Designing a minibinder for a strand edge and its neighboring helices

How can a small protein hold on to a surface that needs backbone hydrogen bonds in one place, shelter from water in another and charged partners in between? This site on a DUF4440 domain-containing protein from a Gemmatimonadota bacterium poses that problem, with an arginine-rich strand beside helices bearing both hydrophobic and charged side chains. All structures and outcomes here are computed predictions, and none comes from an assay.

The target: MLAYLVVAATLLAPRPASPPAPDSAETIRSVLAFEDGRFAAMVRADTTWLRDALAEDLSYVHTSARSETKAQYLESVGSHRLHYEAFTPGERRVRLLSAAAAVVAGLAHARVESGGQLVEIDVRYLAVYERVGARWRFVAWQTTRVP

The starting binder, 63 residues long: MAYAIPLDSDFRLIVELSDDGRATLYVTDRDGRIRLRGEAPAGVLSYVRSEEGRRRLLEALRR

At the outset, the binder's first strand runs along the target's strand from Gly90 to Arg95. The binder's next strands face the target helix spanning Ser24 to Asp36, and its helices reach target Tyr4. Each round makes mutations in the baseline, the best binder so far, and is compared with it.

Problem. What happens when round 1 makes Y3F, I5L, E16V and G38D in the binder's strands?

Solution. The variant is far less likely to bind, by the model, and the baseline stays. Binder Tyr3 and Ile5 originally rest against target Arg93 and Glu91, binder Gly38 grazes target Thr10, and binder Glu16 hydrogen-bonds to target Ser24. Valine cannot make that bond, but with no reliable placement for the variant, we cannot single out a cause.

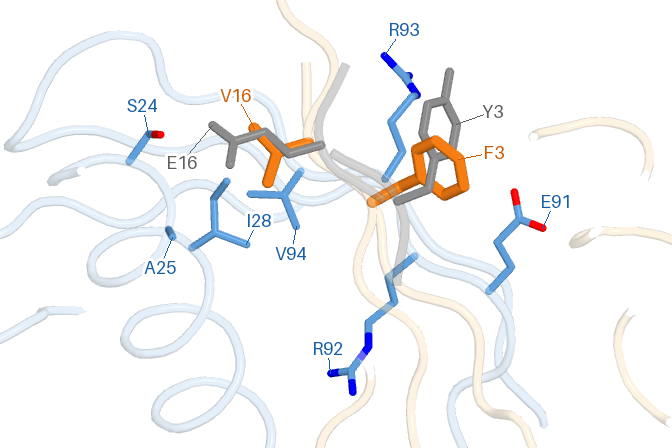
E16V and Y3F near target Ser24, Ile28 and Arg93, with old side chains gray, new ones orange and target residues blue. Only one of the repeated predictions is pictured each time, with dashes for its possible hydrogen bonds; the discussion ignores those that don't recur across predictions.

Problem. Round 2 tries E39Q in the fourth strand and R56E in the second helix. Do these changes of charge matter?

Solution. Binding is expected to be about as strong, so neither is kept. Binder Gln39 brushes target Thr10, much as the glutamate does. Binder Arg56 hydrogen-bonds to target Tyr4 and lies against it, whereas Glu56 finds no lasting partner, which suggests that this contact is dispensable.

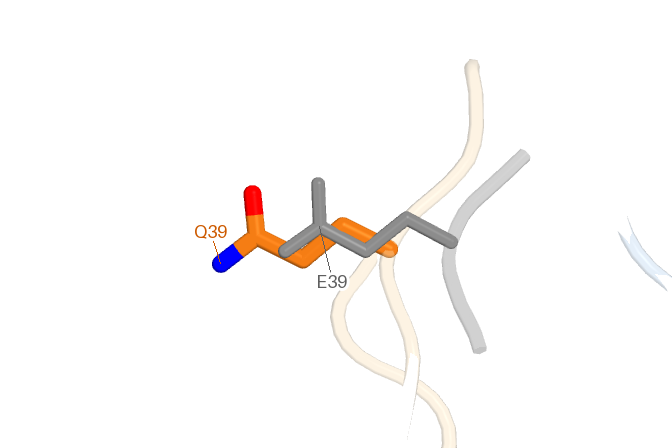
E39Q, with no target residue near enough to be drawn.

Problem. Round 3 combines R12E in the second strand with V48Y in the first helix. How does it fare?

Solution. The model makes this design more likely to bind, and both mutations enter the baseline. Binder Arg12 forms a salt bridge with target Asp36 but sits near the like charge of target Arg92. Glu12 reverses the arrangement, pairing with Arg92 and sitting near Asp36. Position 48 has no consistent contact before or after, so the new pairing is the likelier explanation, though it is not tested alone.

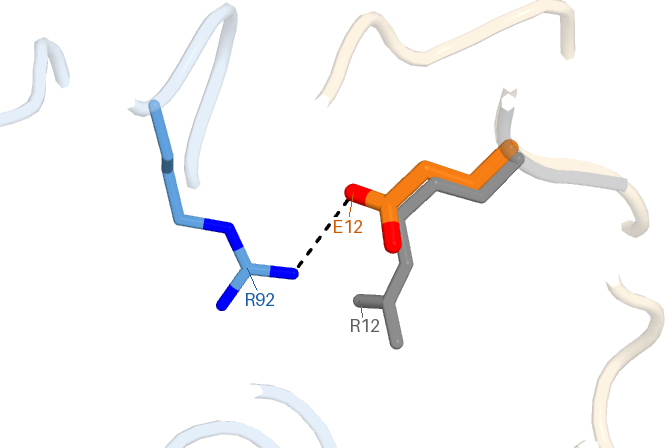
R12E beside target Arg92.

Problem. What follows from A2I, Y3R, Y26F and A40R, the strand mutations of round 4?

Solution. A much weaker binder is expected, and all are dropped. Binder Ala2 sits against target Ile28 while its backbone bonds to target Val94, so isoleucine may crowd the strand pairing. Y3R puts a positive charge by target Arg93. Binder Tyr26 contacts target Ala25 and Arg29, while Ala40 has no regular partner. The variant cannot be placed with confidence, so these explanations remain guesses.

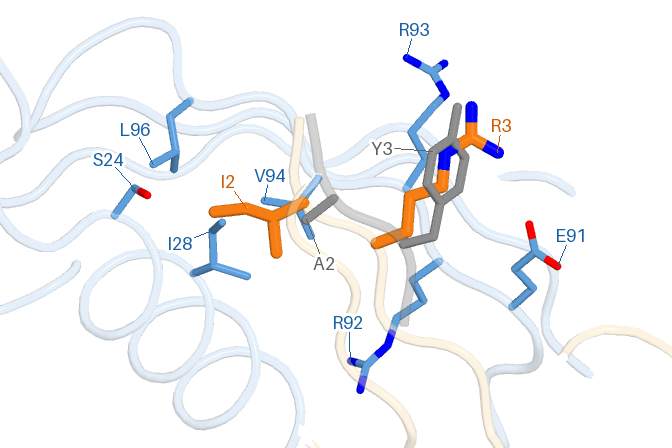
A2I and Y3R near target Ile28, Arg93 and Val94.

Problem. In round 5, G38A adds a methyl group to the fourth strand and S46E adds a charge to the first helix. What is the effect?

Solution. By the model, binding is about as likely as before, and the baseline stands. The binder shifts on the target, but neither position holds a steady contact with its old or new side chain.

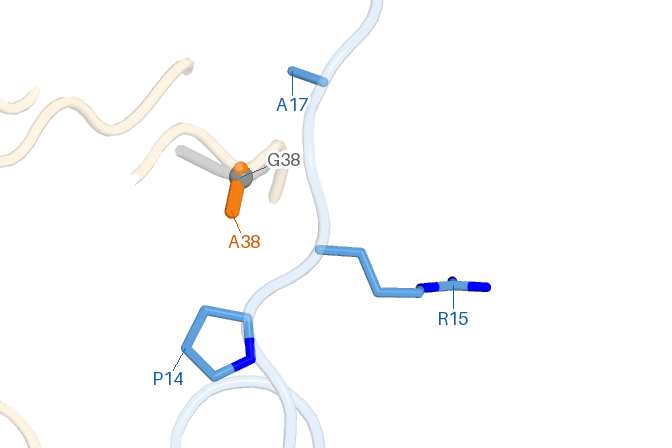
G38A with target Pro14, Arg15 and Ala17.

Problem. Where do A2T and E12Y, in the first and second strands, take the design in round 6?

Solution. They give what is expected to be a weaker binder and are discarded. Binder Thr2 preserves the alanine's contacts with target Ile28 and Val94. Binder Tyr12 lies on target Leu32 but gives up the salt bridge to target Arg92, plausibly a poor trade. Elsewhere, binder Met1 leaves target Arg95, and binder Glu16 loses target Ser24 and Ile28.

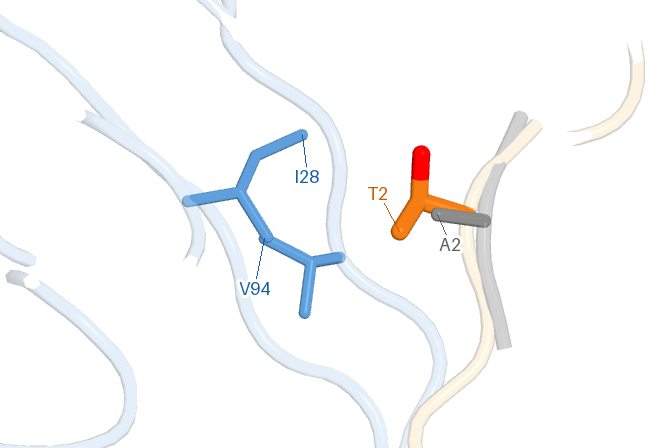
A2T beside target Ile28 and Val94.

Problem. Round 7 brings together E12A, Y26F, R37P and S46E. What does the model make of them?

Solution. It finds binding far less likely, with no dependable arrangement of the complex, so the baseline holds. Alanine cannot replace binder Glu12 in the bridge to target Arg92, and Y26F removes a hydroxyl near target Ala25 and Arg29. Binder Arg37 and Ser46 have no stable contacts to lose, but proline lacks a backbone NH and could disrupt the fourth strand.

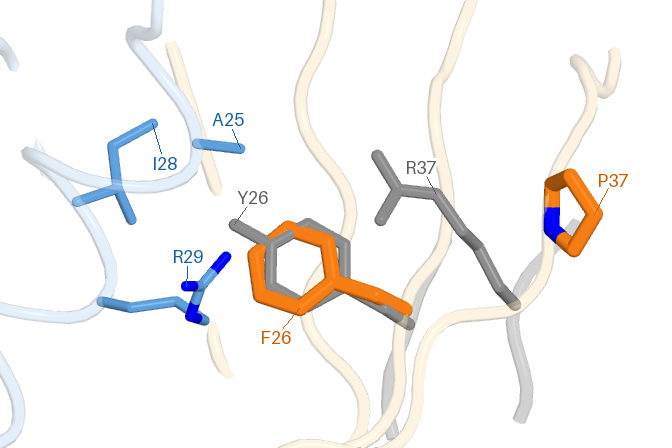
Y26F and R37P, with target Ala25, Ile28 and Arg29.

Problem. How does the binder respond in round 8 to M1K at the start of its chain and G32A in a loop?

Solution. It is less likely to bind, by the model, and neither mutation survives. Binder Met1 lies across target Arg93 and Arg95, while Lys1 keeps only Arg93 and brings a like charge to it. That repulsion may outweigh the gains at target Arg29, which now hydrogen-bonds to the backbone of binder Ala32 and contacts binder Thr28.

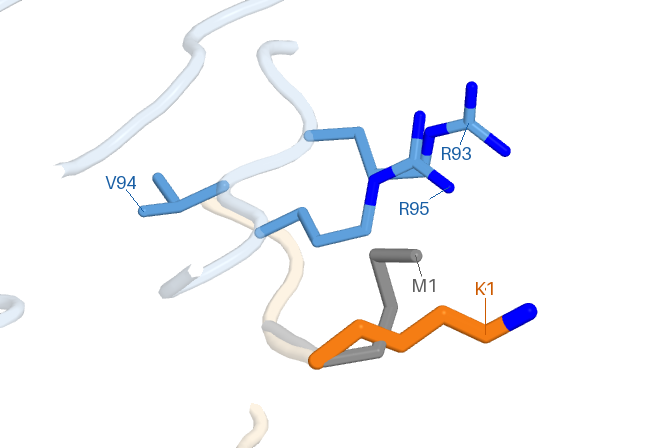
M1K beside target Arg93, Val94 and Arg95.

Problem. Round 9 makes E12D, E16Q, Y26F and I34F. What comes of exchanging these residues for chemical relatives?

Solution. The expected result is a far weaker binder with no trustworthy placement, and it is set aside. Binder Asp12 may be too short to reach target Arg92, Gln16 removes a charge by target Ser24, and Phe34 adds bulk where isoleucine meets target Arg29. Y26F again appears in a sharp decline, but always in company, so its share is unknown.

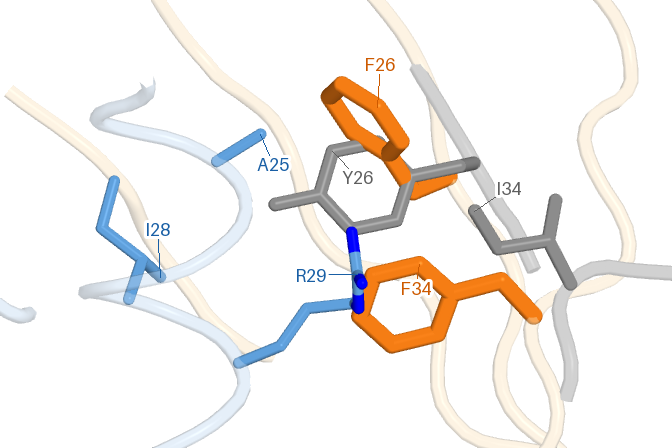
I34F and Y26F near target Ala25, Ile28 and Arg29.

Problem. What do Y26L and G38A, in the third and fourth strands, do in round 10?

Solution. This pair is expected to make a stronger binder and becomes the baseline. Binder Leu26 keeps the tyrosine's contact with target Ala25 but releases target Arg29. The binder shifts, and Arg29 now meets binder Thr28 and hydrogen-bonds to the backbone of binder Gly32, while binder Arg37 gains a salt bridge to target Asp23. Ala38 has no steady contact and its earlier appearance brought no gain, so the smaller side chain at position 26 may be what lets the surfaces settle.

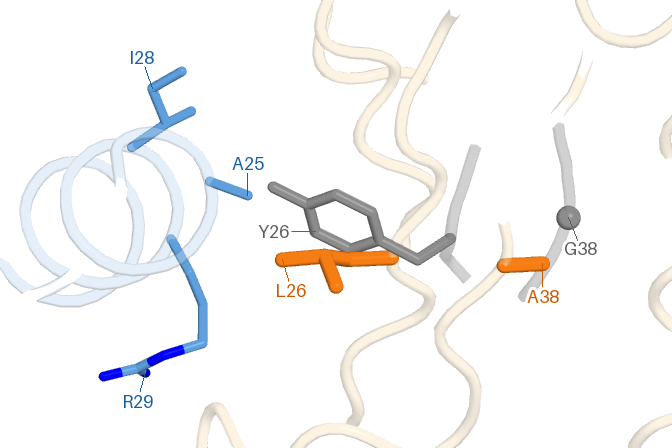
Y26L and G38A, with target Ala25, Ile28 and Arg29.

Problem. Round 11 puts aromatic rings on the first strand with A2F and A4Y. What is the outcome?

Solution. Binding becomes much less likely, by the model, and the alanines stay. Their methyl groups meet target Ile28 and Leu32, while their backbones pair with target Val94 and Arg92. The variant has no convincing position on the target, possibly because rings are too large to let the strands meet.

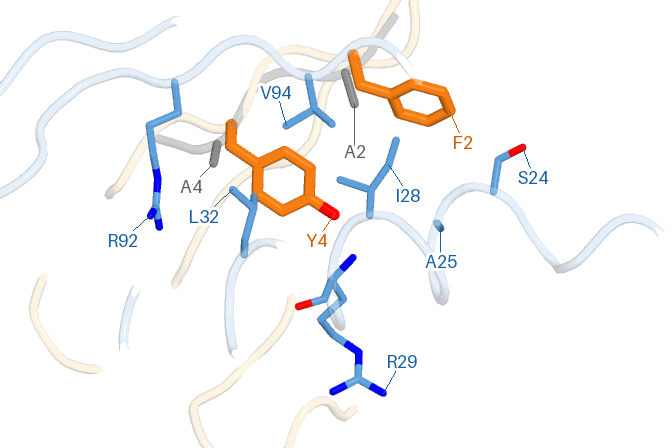
A2F and A4Y among target Ile28, Leu32, Arg92 and Val94.

Problem. And what about the flexible hydrophobic side chains of round 12, A4M and E16L?

Solution. These are expected to weaken binding greatly and are not adopted. No reliable complex emerges. Methionine may overfill the space between binder Ala4 and target Leu32. Binder Glu16 now hydrogen-bonds to both target Ser24 and the backbone of target Ala25, which a leucine side chain cannot do.

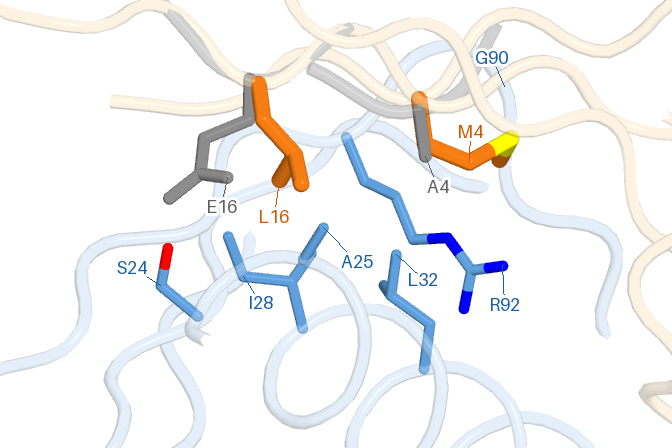
A4M and E16L near target Ser24, Ala25, Leu32 and Arg92.

Problem. Round 13 places opposite charges on the first strand through M1K and Y3E. Does that help or hurt?

Solution. The model rates this variant far less likely to bind, leaving the baseline unchanged. One might expect binder Glu3 to pair with target Arg93, but the complex is too uncertain to show it. Binder Met1 and Tyr3 both cover that arginine, and their broad, uncharged surfaces may matter more than a possible salt bridge.

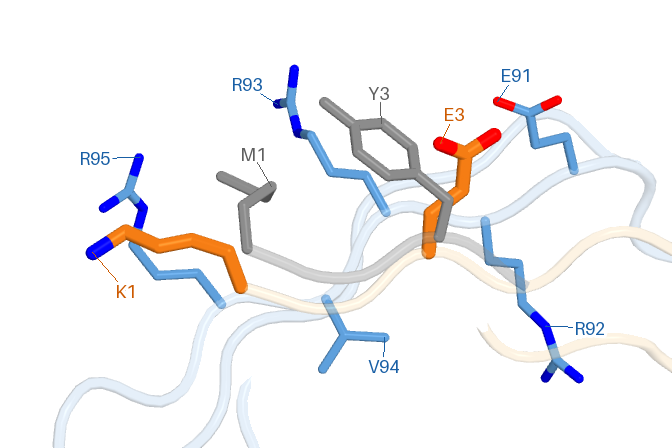
Y3E and M1K near target Arg93 and Arg95.

Problem. What happens when round 14 introduces threonine into neighboring strands, with A4T and I14T?

Solution. We should expect a much weaker binder, and both are rejected. Binder Thr4 keeps the alanine's contacts and even adds a hydrogen bond to the backbone of target Arg92. However, binder Ile14 nestles against target Arg29 and Leu32, whereas Thr14 only skims target Ile28 and Leu32. The binder moves, its Ile5 leaving target Glu91 and its Gly32 losing the bond to Arg29.

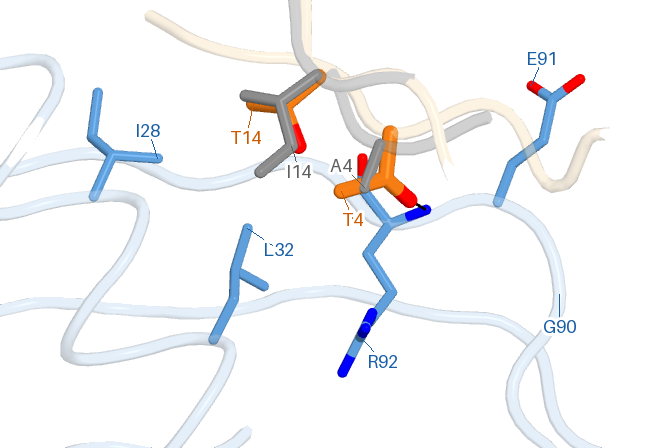
A4T and I14T near target Ile28, Leu32 and Arg92.

Problem. Round 15 pairs I14T with R37K in the fourth strand. How does this compare with the baseline?

Solution. It is less likely to bind, by the model, and is not carried forward. Binder Thr14 again makes only glancing contact, and Lys37 loses the arginine's salt bridge to target Asp23. Binder Leu26 slides from target Ala25 to Arg29. The decline is milder than in round 14, hinting that A4T carries its own cost despite the added hydrogen bond.

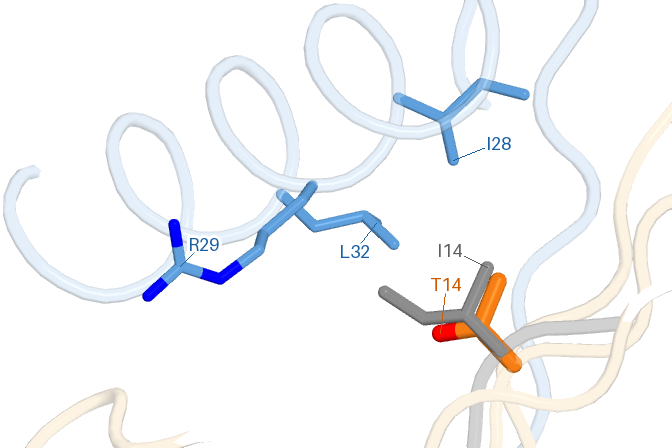
I14T near target Ile28, Arg29 and Leu32.

Problem. Round 16 makes L36I in the fourth strand and S46E, L57A and L61V in the helices. What is their combined effect?

Solution. A stronger binder is expected, and all join the baseline. Binder Leu36 no longer holds its original contact with target Leu11, and Ile36 restores it. The helix positions have no persistent contacts before or after, so any contribution from them is presumably indirect. Binder Val44 and Tyr48 now reach target Val7, and binder Glu16 settles against target Ala25. No single mutation can claim the gain.

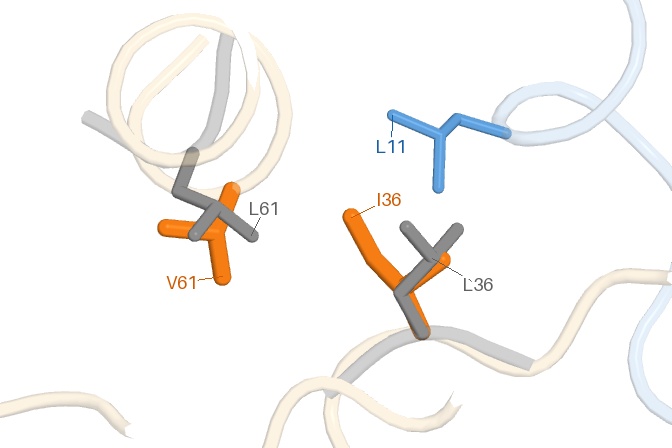
L36I and L61V, with target Leu11.

The round 16 design is the best overall and is expected to be a far stronger binder than the start, with a confidently modelled interface. It carries R12E, Y26L, L36I, G38A, S46E, V48Y, L57A and L61V.

Its sequence: MAYAIPLDSDFELIVELSDDGRATLLVTDRDGRIRIRAEAPAGVLEYYRSEEGRRRALEAVRR

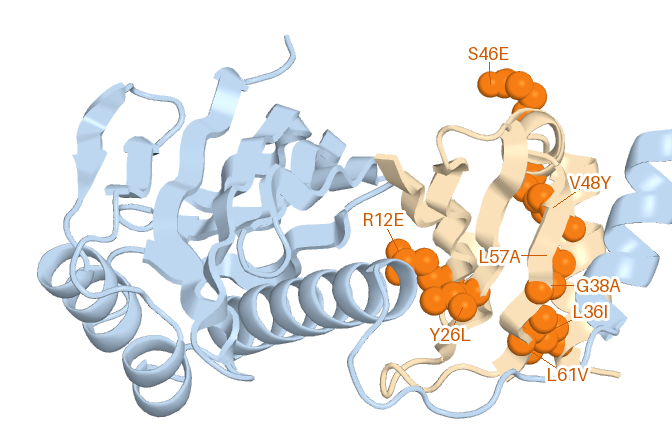
The final complex, with the target pale blue, the binder pale orange and side chains that differ from the start as orange spheres.

What, then, does this target want? The predictions favor a binder strand paired with target Arg92 and Val94, with small alanines at binder positions 2 and 4 facing target Ile28 and Leu32, and uncharged Met1 and Tyr3 covering target Arg93. Nearby, they favor binder Glu12 for target Arg92, Glu16 for target Ser24 and Ala25, and Arg37 for target Asp23. Hydrophobic packing comes from binder Ile14 on target Leu32, Leu26 on target Ala25, Ile36 on target Leu11, and Val44 and Tyr48 on target Val7.

The same predictions argue against larger side chains at binder positions 2 and 4, positive charge beside target Arg93, a small polar residue at binder position 14, and loss of the hydrogen-bonding side chain at position 16. Since every round combines mutations, each preference is an inference from how those combinations fare.